Designing a minibinder against a DUF1642 protein

A tryptophan on a loop between helical stretches marks this site on a DUF1642 domain-containing protein from Salicibibacter. Around it lie more aromatic rings and a mix of charges, faced by helices 2 and 4 of an 88-residue binder.

Target: MEIKKPVLTKEQAECLDYWGRWDRIKDEMVLQHLSKKWGSKEDKCLNDLSNKDFITAVYYGYEVEKTPEEAAKQYYDCLSNGQRFSVTKTLNILGIEVGGINKDVGE

Starting binder: MDPSEEIKKVKRLAKDNPRAVRKLEELAEALSKREKKGKDDKEAEVLALASMAAGYIISAKSSDSSASEEKIMEAEFLIDLAILQLEN

This is the structural model for those sequences.
Amino acid sequence: MEIKKPVLTKEQAECLDYWGRWDRIKDEMVLQHLSKKWGSKEDKCLNDLSNKDFITAVYYGYEVEKTPEEAAKQYYDCLSNGQRFSVTKTLNILGIEVGGINKDVGE
Amino acid sequence: MDPSEEIKKVKRLAKDNPRAVRKLEELAEALSKREKKGKDDKEAEVLALASMAAGYIISAKSSDSSASEEKIMEAEFLIDLAILQLEN
Repeated sequence: MEIKKPVLTKEQAECLDYWGRWDRIKDEMVLQHLSKKWGSKEDKCLNDLSNKDFITAVYYGYEVEKTPEEAAKQYYDCLSNGQRFSVTKTLNILGIEVGGINKDVGE
Repeated sequence: MDPSEEIKKVKRLAKDNPRAVRKLEELAEALSKREKKGKDDKEAEVLALASMAAGYIISAKSSDSSASEEKIMEAEFLIDLAILQLEN
């Protein structure tokens, strides 16, 4: 059975990217979290993770939540060409621009 | 020894570490917001934690880059604990 990776906010992921660079620090992170002792504004967002999700994220990995635009792009990329055309036309009619669908992502 | 003065000292020592500086500013703010009831054990704990953080920061300055980063992280843990002392 594969361990399901928790989905973190971008802020939480930033914190884990910082703290998780060293194996020795990983164990200290877990001890800190079990006590619920992330006191600073910089790291307080970690307190929202359950112990299970935190330990899984530290030792096994995590996914980062997507913005609505990123989620739409991911959905769009799984569509057939005909379905993609329908999504693009709808966005254009509504005047909504989504990078990677009906707006260039900048090059 | 005054915790406010120790925090200022540690902040100067940590000037090259933006995360640590931001946490020390947060700690100083929390300390200044406390009601004045004379000395108590929370102020003594904050002083001790800040002094320990200073020790890690000083040691980091004479360490190679990987050991230095780990020592700064140890200091950050101590500063986080100090902030928590002042929340309750």

All structures here are computer models, and all outcomes are predicted from them rather than measured. Each trial edits the parent, the best binder so far, and only improvements are carried forward.

In the starting binder, E69 and E74 form salt bridges with target R21 and R24, respectively. If you tried E69D+E74R, what would you anticipate? A predicted decline, with no reliable pose. The shorter aspartate may fall short of R21, and the arginine may repel R24.

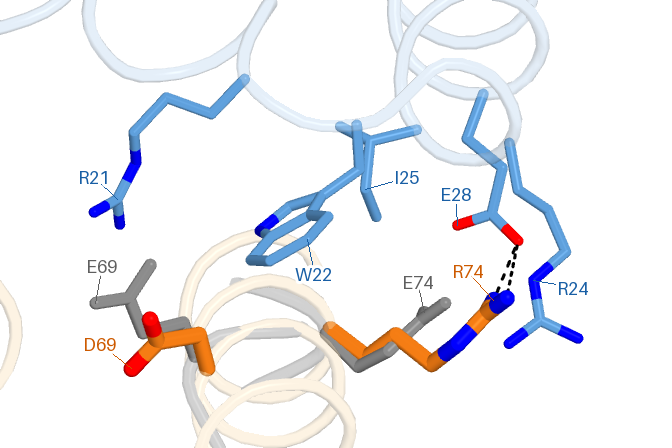
E69D+E74R near target R21, R24 and E28, with old side chains gray, new ones orange and target residues blue. In every panel, a dashed line is a polar contact in that particular model; a bond that most other predictions lack is treated as absent in the text.

Binder R19 pairs with target E42 and D43, while binder D80 hydrogen-bonds to target G39 and S40. What is the outcome of R19Q+D80S? A large predicted reduction, and no dependable pose. Glutamine gives up the charge, and serine may be too short to reach the loop.

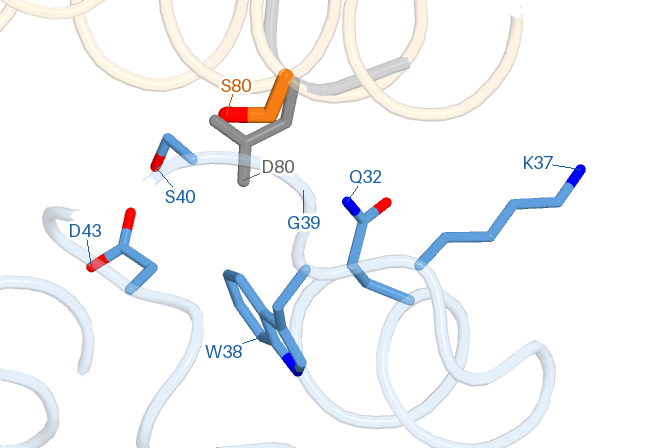
D80S on the parent's pose, near target G39, S40 and D43.

Binder R19 and K23 both pair with target D43, E74 pairs with target R24, and E76 hydrogen-bonds to target Y18. Does R19K+K23R+E74F+E76I strengthen binding? No, predicted binding is far weaker, and the placement is uncertain. The positive charges survive, but the new hydrophobic side chains cannot replace those polar bonds.

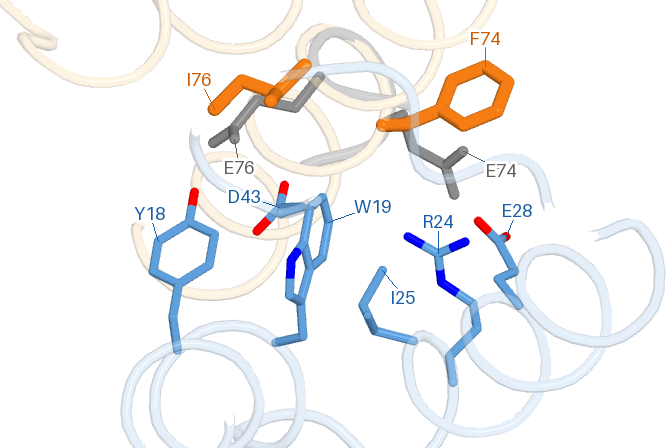
E74F+E76I on the parent's pose, near target Y18, R24 and E28.

Binder M73 lies against target Y18, W19, W22 and I25, with R19 at the acidic pair and D80 at the loop. How would R19E+M73I+D80S change the interaction? It is predicted to weaken greatly, leaving no convincing pose. Glutamate probably repels the acids, and branched isoleucine may fit the rings less well than flexible methionine.

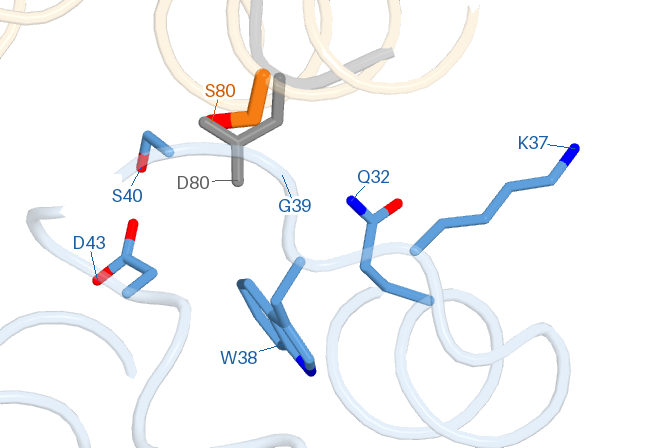
D80S on the parent's pose, near target W38, G39 and S40.

Binder K23, E69 and E70 pair with target D43, R21 and R24, respectively, and E26 hydrogen-bonds to the backbone of target K41. Can you make K23M+E26R+E69K+E70H without losing binding? No, predicted binding drops sharply, and no pose is trustworthy. Removing those salt bridges while adding positive charge near basic target residues is a plausible cause.

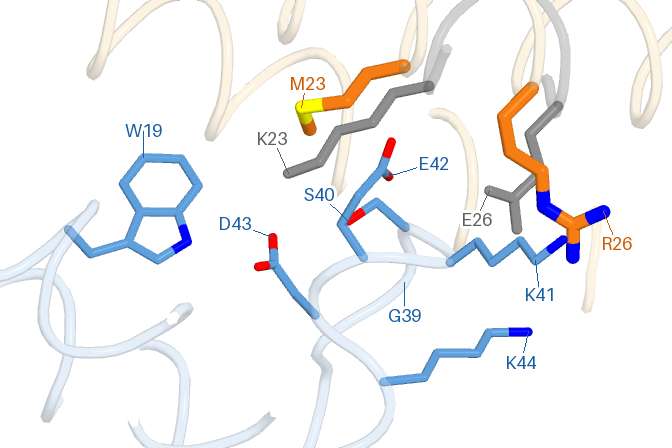
K23M+E26R near target S40, K41 and D43.

Binder A67 has no steady contact, while E70 touches target W22 and pairs with R24. What would you expect from A67D+E70I? A predicted improvement, giving a new parent. D67 makes no steady contact either, I70 rests on target W22 and R24, and binder E69 gains a hydrogen bond to W22. Hydrophobic packing may be worth more here than an exposed salt bridge, though the edits are not separated.

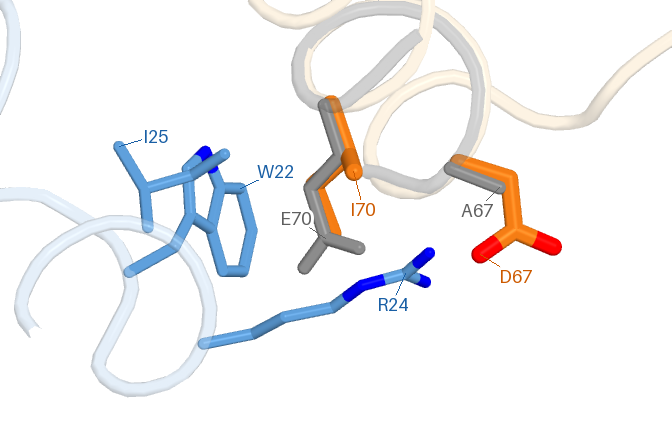
A67D+E70I with target W22, R24 and I25.

Binder E69 now bonds to target R21 and W22, and L81 leans on target K36. What comes of E69Y+L81I? A reduction in predicted binding. Y69 lies against target Y18 and W22, while I81 only grazes Q32. The ring's packing may not repay the lost polar bonds.

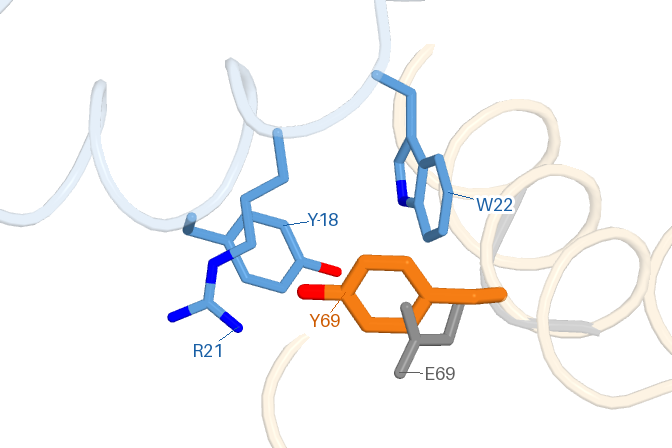
E69Y beside target Y18, R21 and W22.

Binder S66 touches target W22, S68 has no steady contact, and I70 covers W22 and R24. Does S66E+S68A+I70E strengthen binding? No, modelled binding gets weaker. E66 still touches W22, A68 stays clear, and E70 regains its salt bridge to R24. This again suggests that position 70 prefers a hydrophobic side chain.

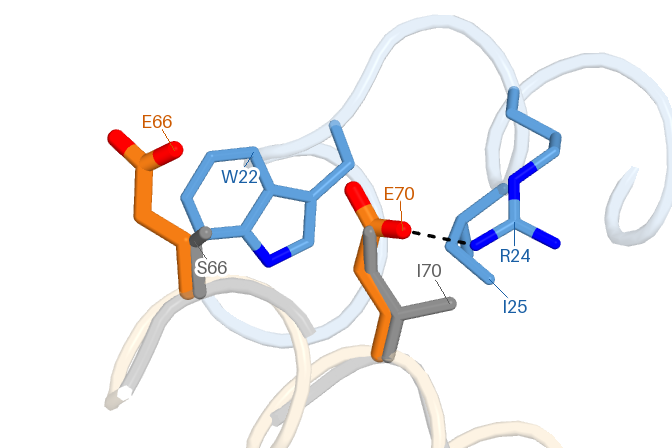
S66E+I70E beside target W22, R24 and I25.

Binder E74 sits near the like-charged target E28, and L81 touches target K36. How would E74S+L81H change the interaction? It is predicted to weaken. S74 has no steady contact and H81 hydrogen-bonds to K36, but binder D80 loses its backbone bond to target G39. That disturbance at the loop may outweigh any relief of repulsion.

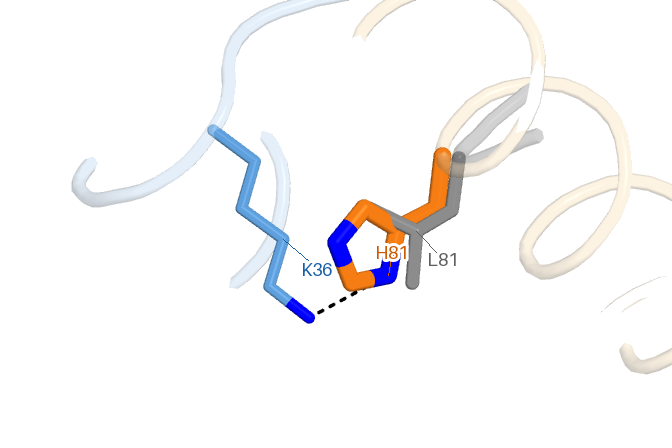
L81H beside target K36.

Binder K23 pairs with target D43, S66 and I70 touch target W22, and E74 lies near target E28. Can you make K23T+S66R+I70W+E74W without losing binding? No, predicted binding falls steeply, with no reliable pose. Threonine gives up the salt bridge, and the bulky newcomers may crowd helix 4 off the target.

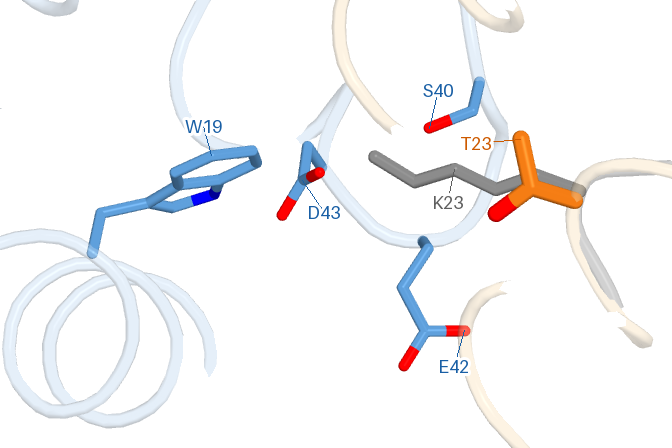
K23T on the parent's pose, near target S40, E42 and D43.

Binder F77 nestles among target W19, I25, E28, M29, Q32 and W38, R19 holds the acidic pair, and I70 covers target W22. If you tried R19N+I70A+F77I, what would you anticipate? A large predicted decline, and an uncertain placement. All three side chains shrink, probably sacrificing charge pairing and packing together.

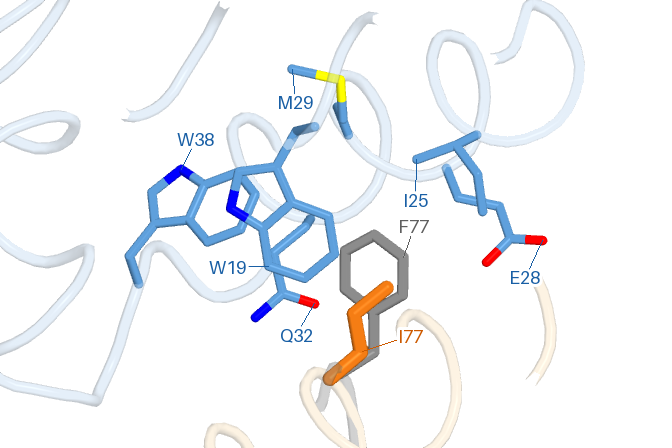
F77I on the parent's pose, among target W19, I25, M29 and W38.

Binder S59, on helix 3, has no steady contact, and S66 touches target W22. What is the outcome of S59A+S66E? No meaningful predicted shift, so the parent stays. A59 remains clear, while E66 keeps W22 and adds a salt bridge to target R24. Such a bridge may be worth little because water competes for both charges.

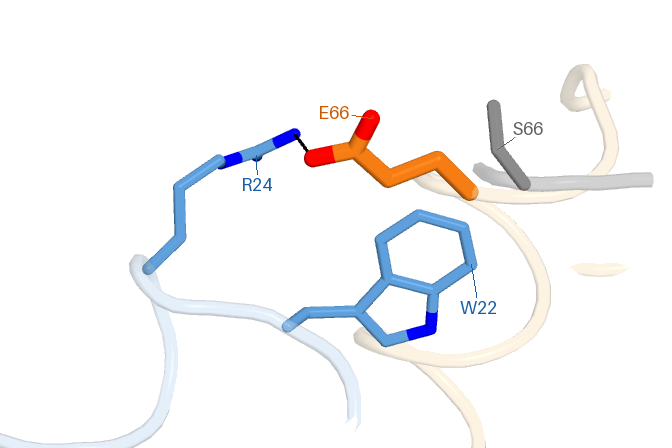
S66E beside target W22 and R24.

Binder R22 pairs with target E42, E69 with target R21, and D80 hydrogen-bonds to target G39 and S40. Does R22K+E69R+D80V strengthen binding? No, predicted binding is much weaker, and no pose is dependable. Arginine probably repels R21, and valine's side chain cannot hydrogen-bond to the loop.

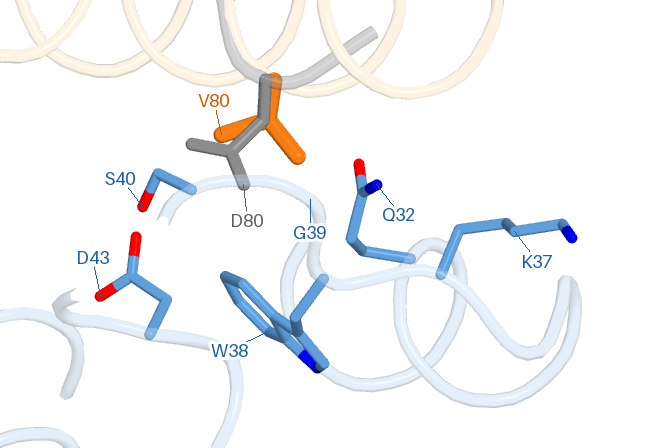
D80V near target G39, S40 and D43.

Binder K23 pairs with target D43, E26 bonds to the backbone of target K41, and S66 and L81 touch target W22 and K36, respectively. How would K23H+E26D+S66E+L81Q change the interaction? It is predicted to strengthen, and this becomes the parent. H23 hydrogen-bonds to target S40 and D43, D26 keeps the backbone bond, E66 pairs with R24, and Q81 only brushes Q32 and K36. Binder E29 also gains a salt bridge to K41. The shorter side chains may seat helix 2 better, but no single edit can be credited.

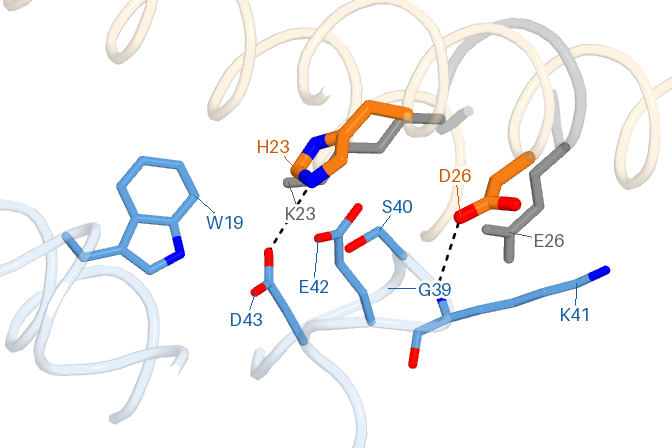
K23H+E26D beside target S40, K41 and D43.

Binder E29 and E66 pair with target K41 and R24, respectively, while E74 remains near target E28. Can you make E29K+E66R+E74R without losing binding? No, predicted binding drops. R74 pairs with E28 but sits close to R24, K29 faces K41, and R66 touches W22 without its salt bridge. The new repulsions and lost pairs probably outweigh the gain.

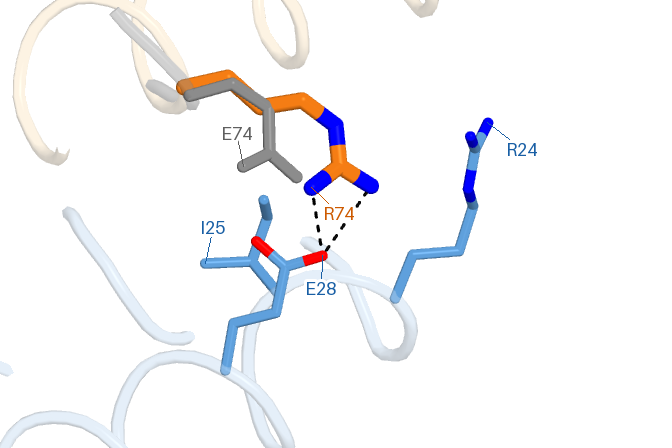
E74R beside target R24, I25 and E28.

Binder E76 hydrogen-bonds to target Y18, D80 bonds to the target's G39 and S40 backbone close to acidic D43, and Q81 skims target Q32 and K36. What would you expect from E76Q+D80Q+Q81N? A predicted improvement, so these edits carry forward. Q76 keeps the Y18 bond, Q80 keeps the backbone bonds and adds bonds to S40 and D43, and N81 hydrogen-bonds to Q32. Amides can donate hydrogen bonds as well as accept them, which may turn a repulsion at D43 into an attraction, though the edits are untested singly.

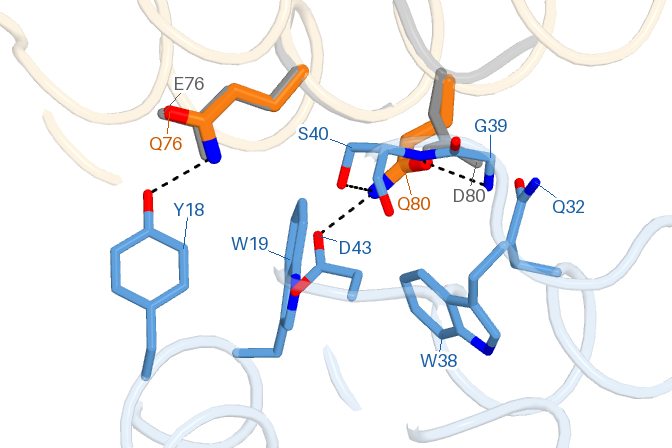
E76Q+D80Q near target Y18, G39, S40 and D43.

Binder F77 occupies the pocket by target W19 and W38, and L84 rests on target K36, W38 and G39. What comes of F77L+L84V? No meaningful predicted shift, so neither edit is kept. L77 loses target I25 and M29, and V84 makes only glancing contact. The contacts do not explain why this costs so little.

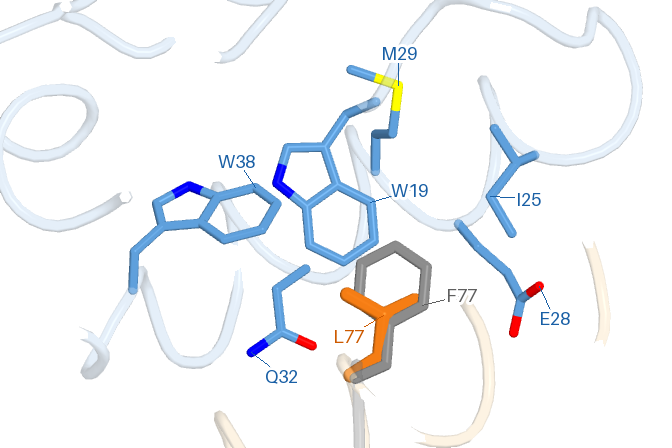
F77L among target W19, I25, M29 and W38.

The best design overall carries A67D+E70I, K23H+E26D+S66E+L81Q and E76Q+D80Q+Q81N. Its predicted binding is far better than the starting binder's, and its modelled interface is confident.

Final binder: MDPSEEIKKVKRLAKDNPRAVRHLEDLAEALSKREKKGKDDKEAEVLALASMAAGYIISAKSSDSEDSEIKIMEAQFLIQNAILQLEN

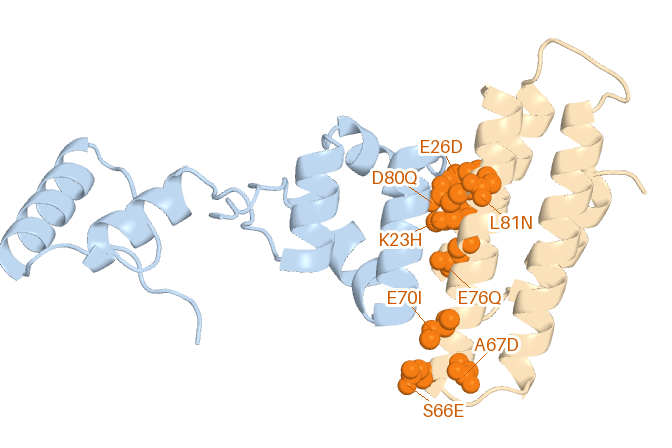
The final complex, with the target pale blue, the binder pale orange and side chains that differ from the start as orange spheres.

The predictions favor a hydrophobic strip on helix 4. Binder I70, M73 and F77 cover the target surface formed by Y18, W19, W22, I25 and W38, with leucine apparently tolerated at 77. Beside that strip they favor an acid at 69 for target R21, and amides at 76, 80 and 81 for target Y18, the G39 to D43 stretch and Q32. On helix 2, they favor keeping arginines at 19 and 22 for target E42 and D43, with H23 bonding to D43 and with D26 and E29 holding K41.

They argue against adding positive charge near target R21, R24 or K41, replacing R19, or putting a short or nonpolar side chain at 80. Because the edits come in groups, each of these single-position preferences remains an inference.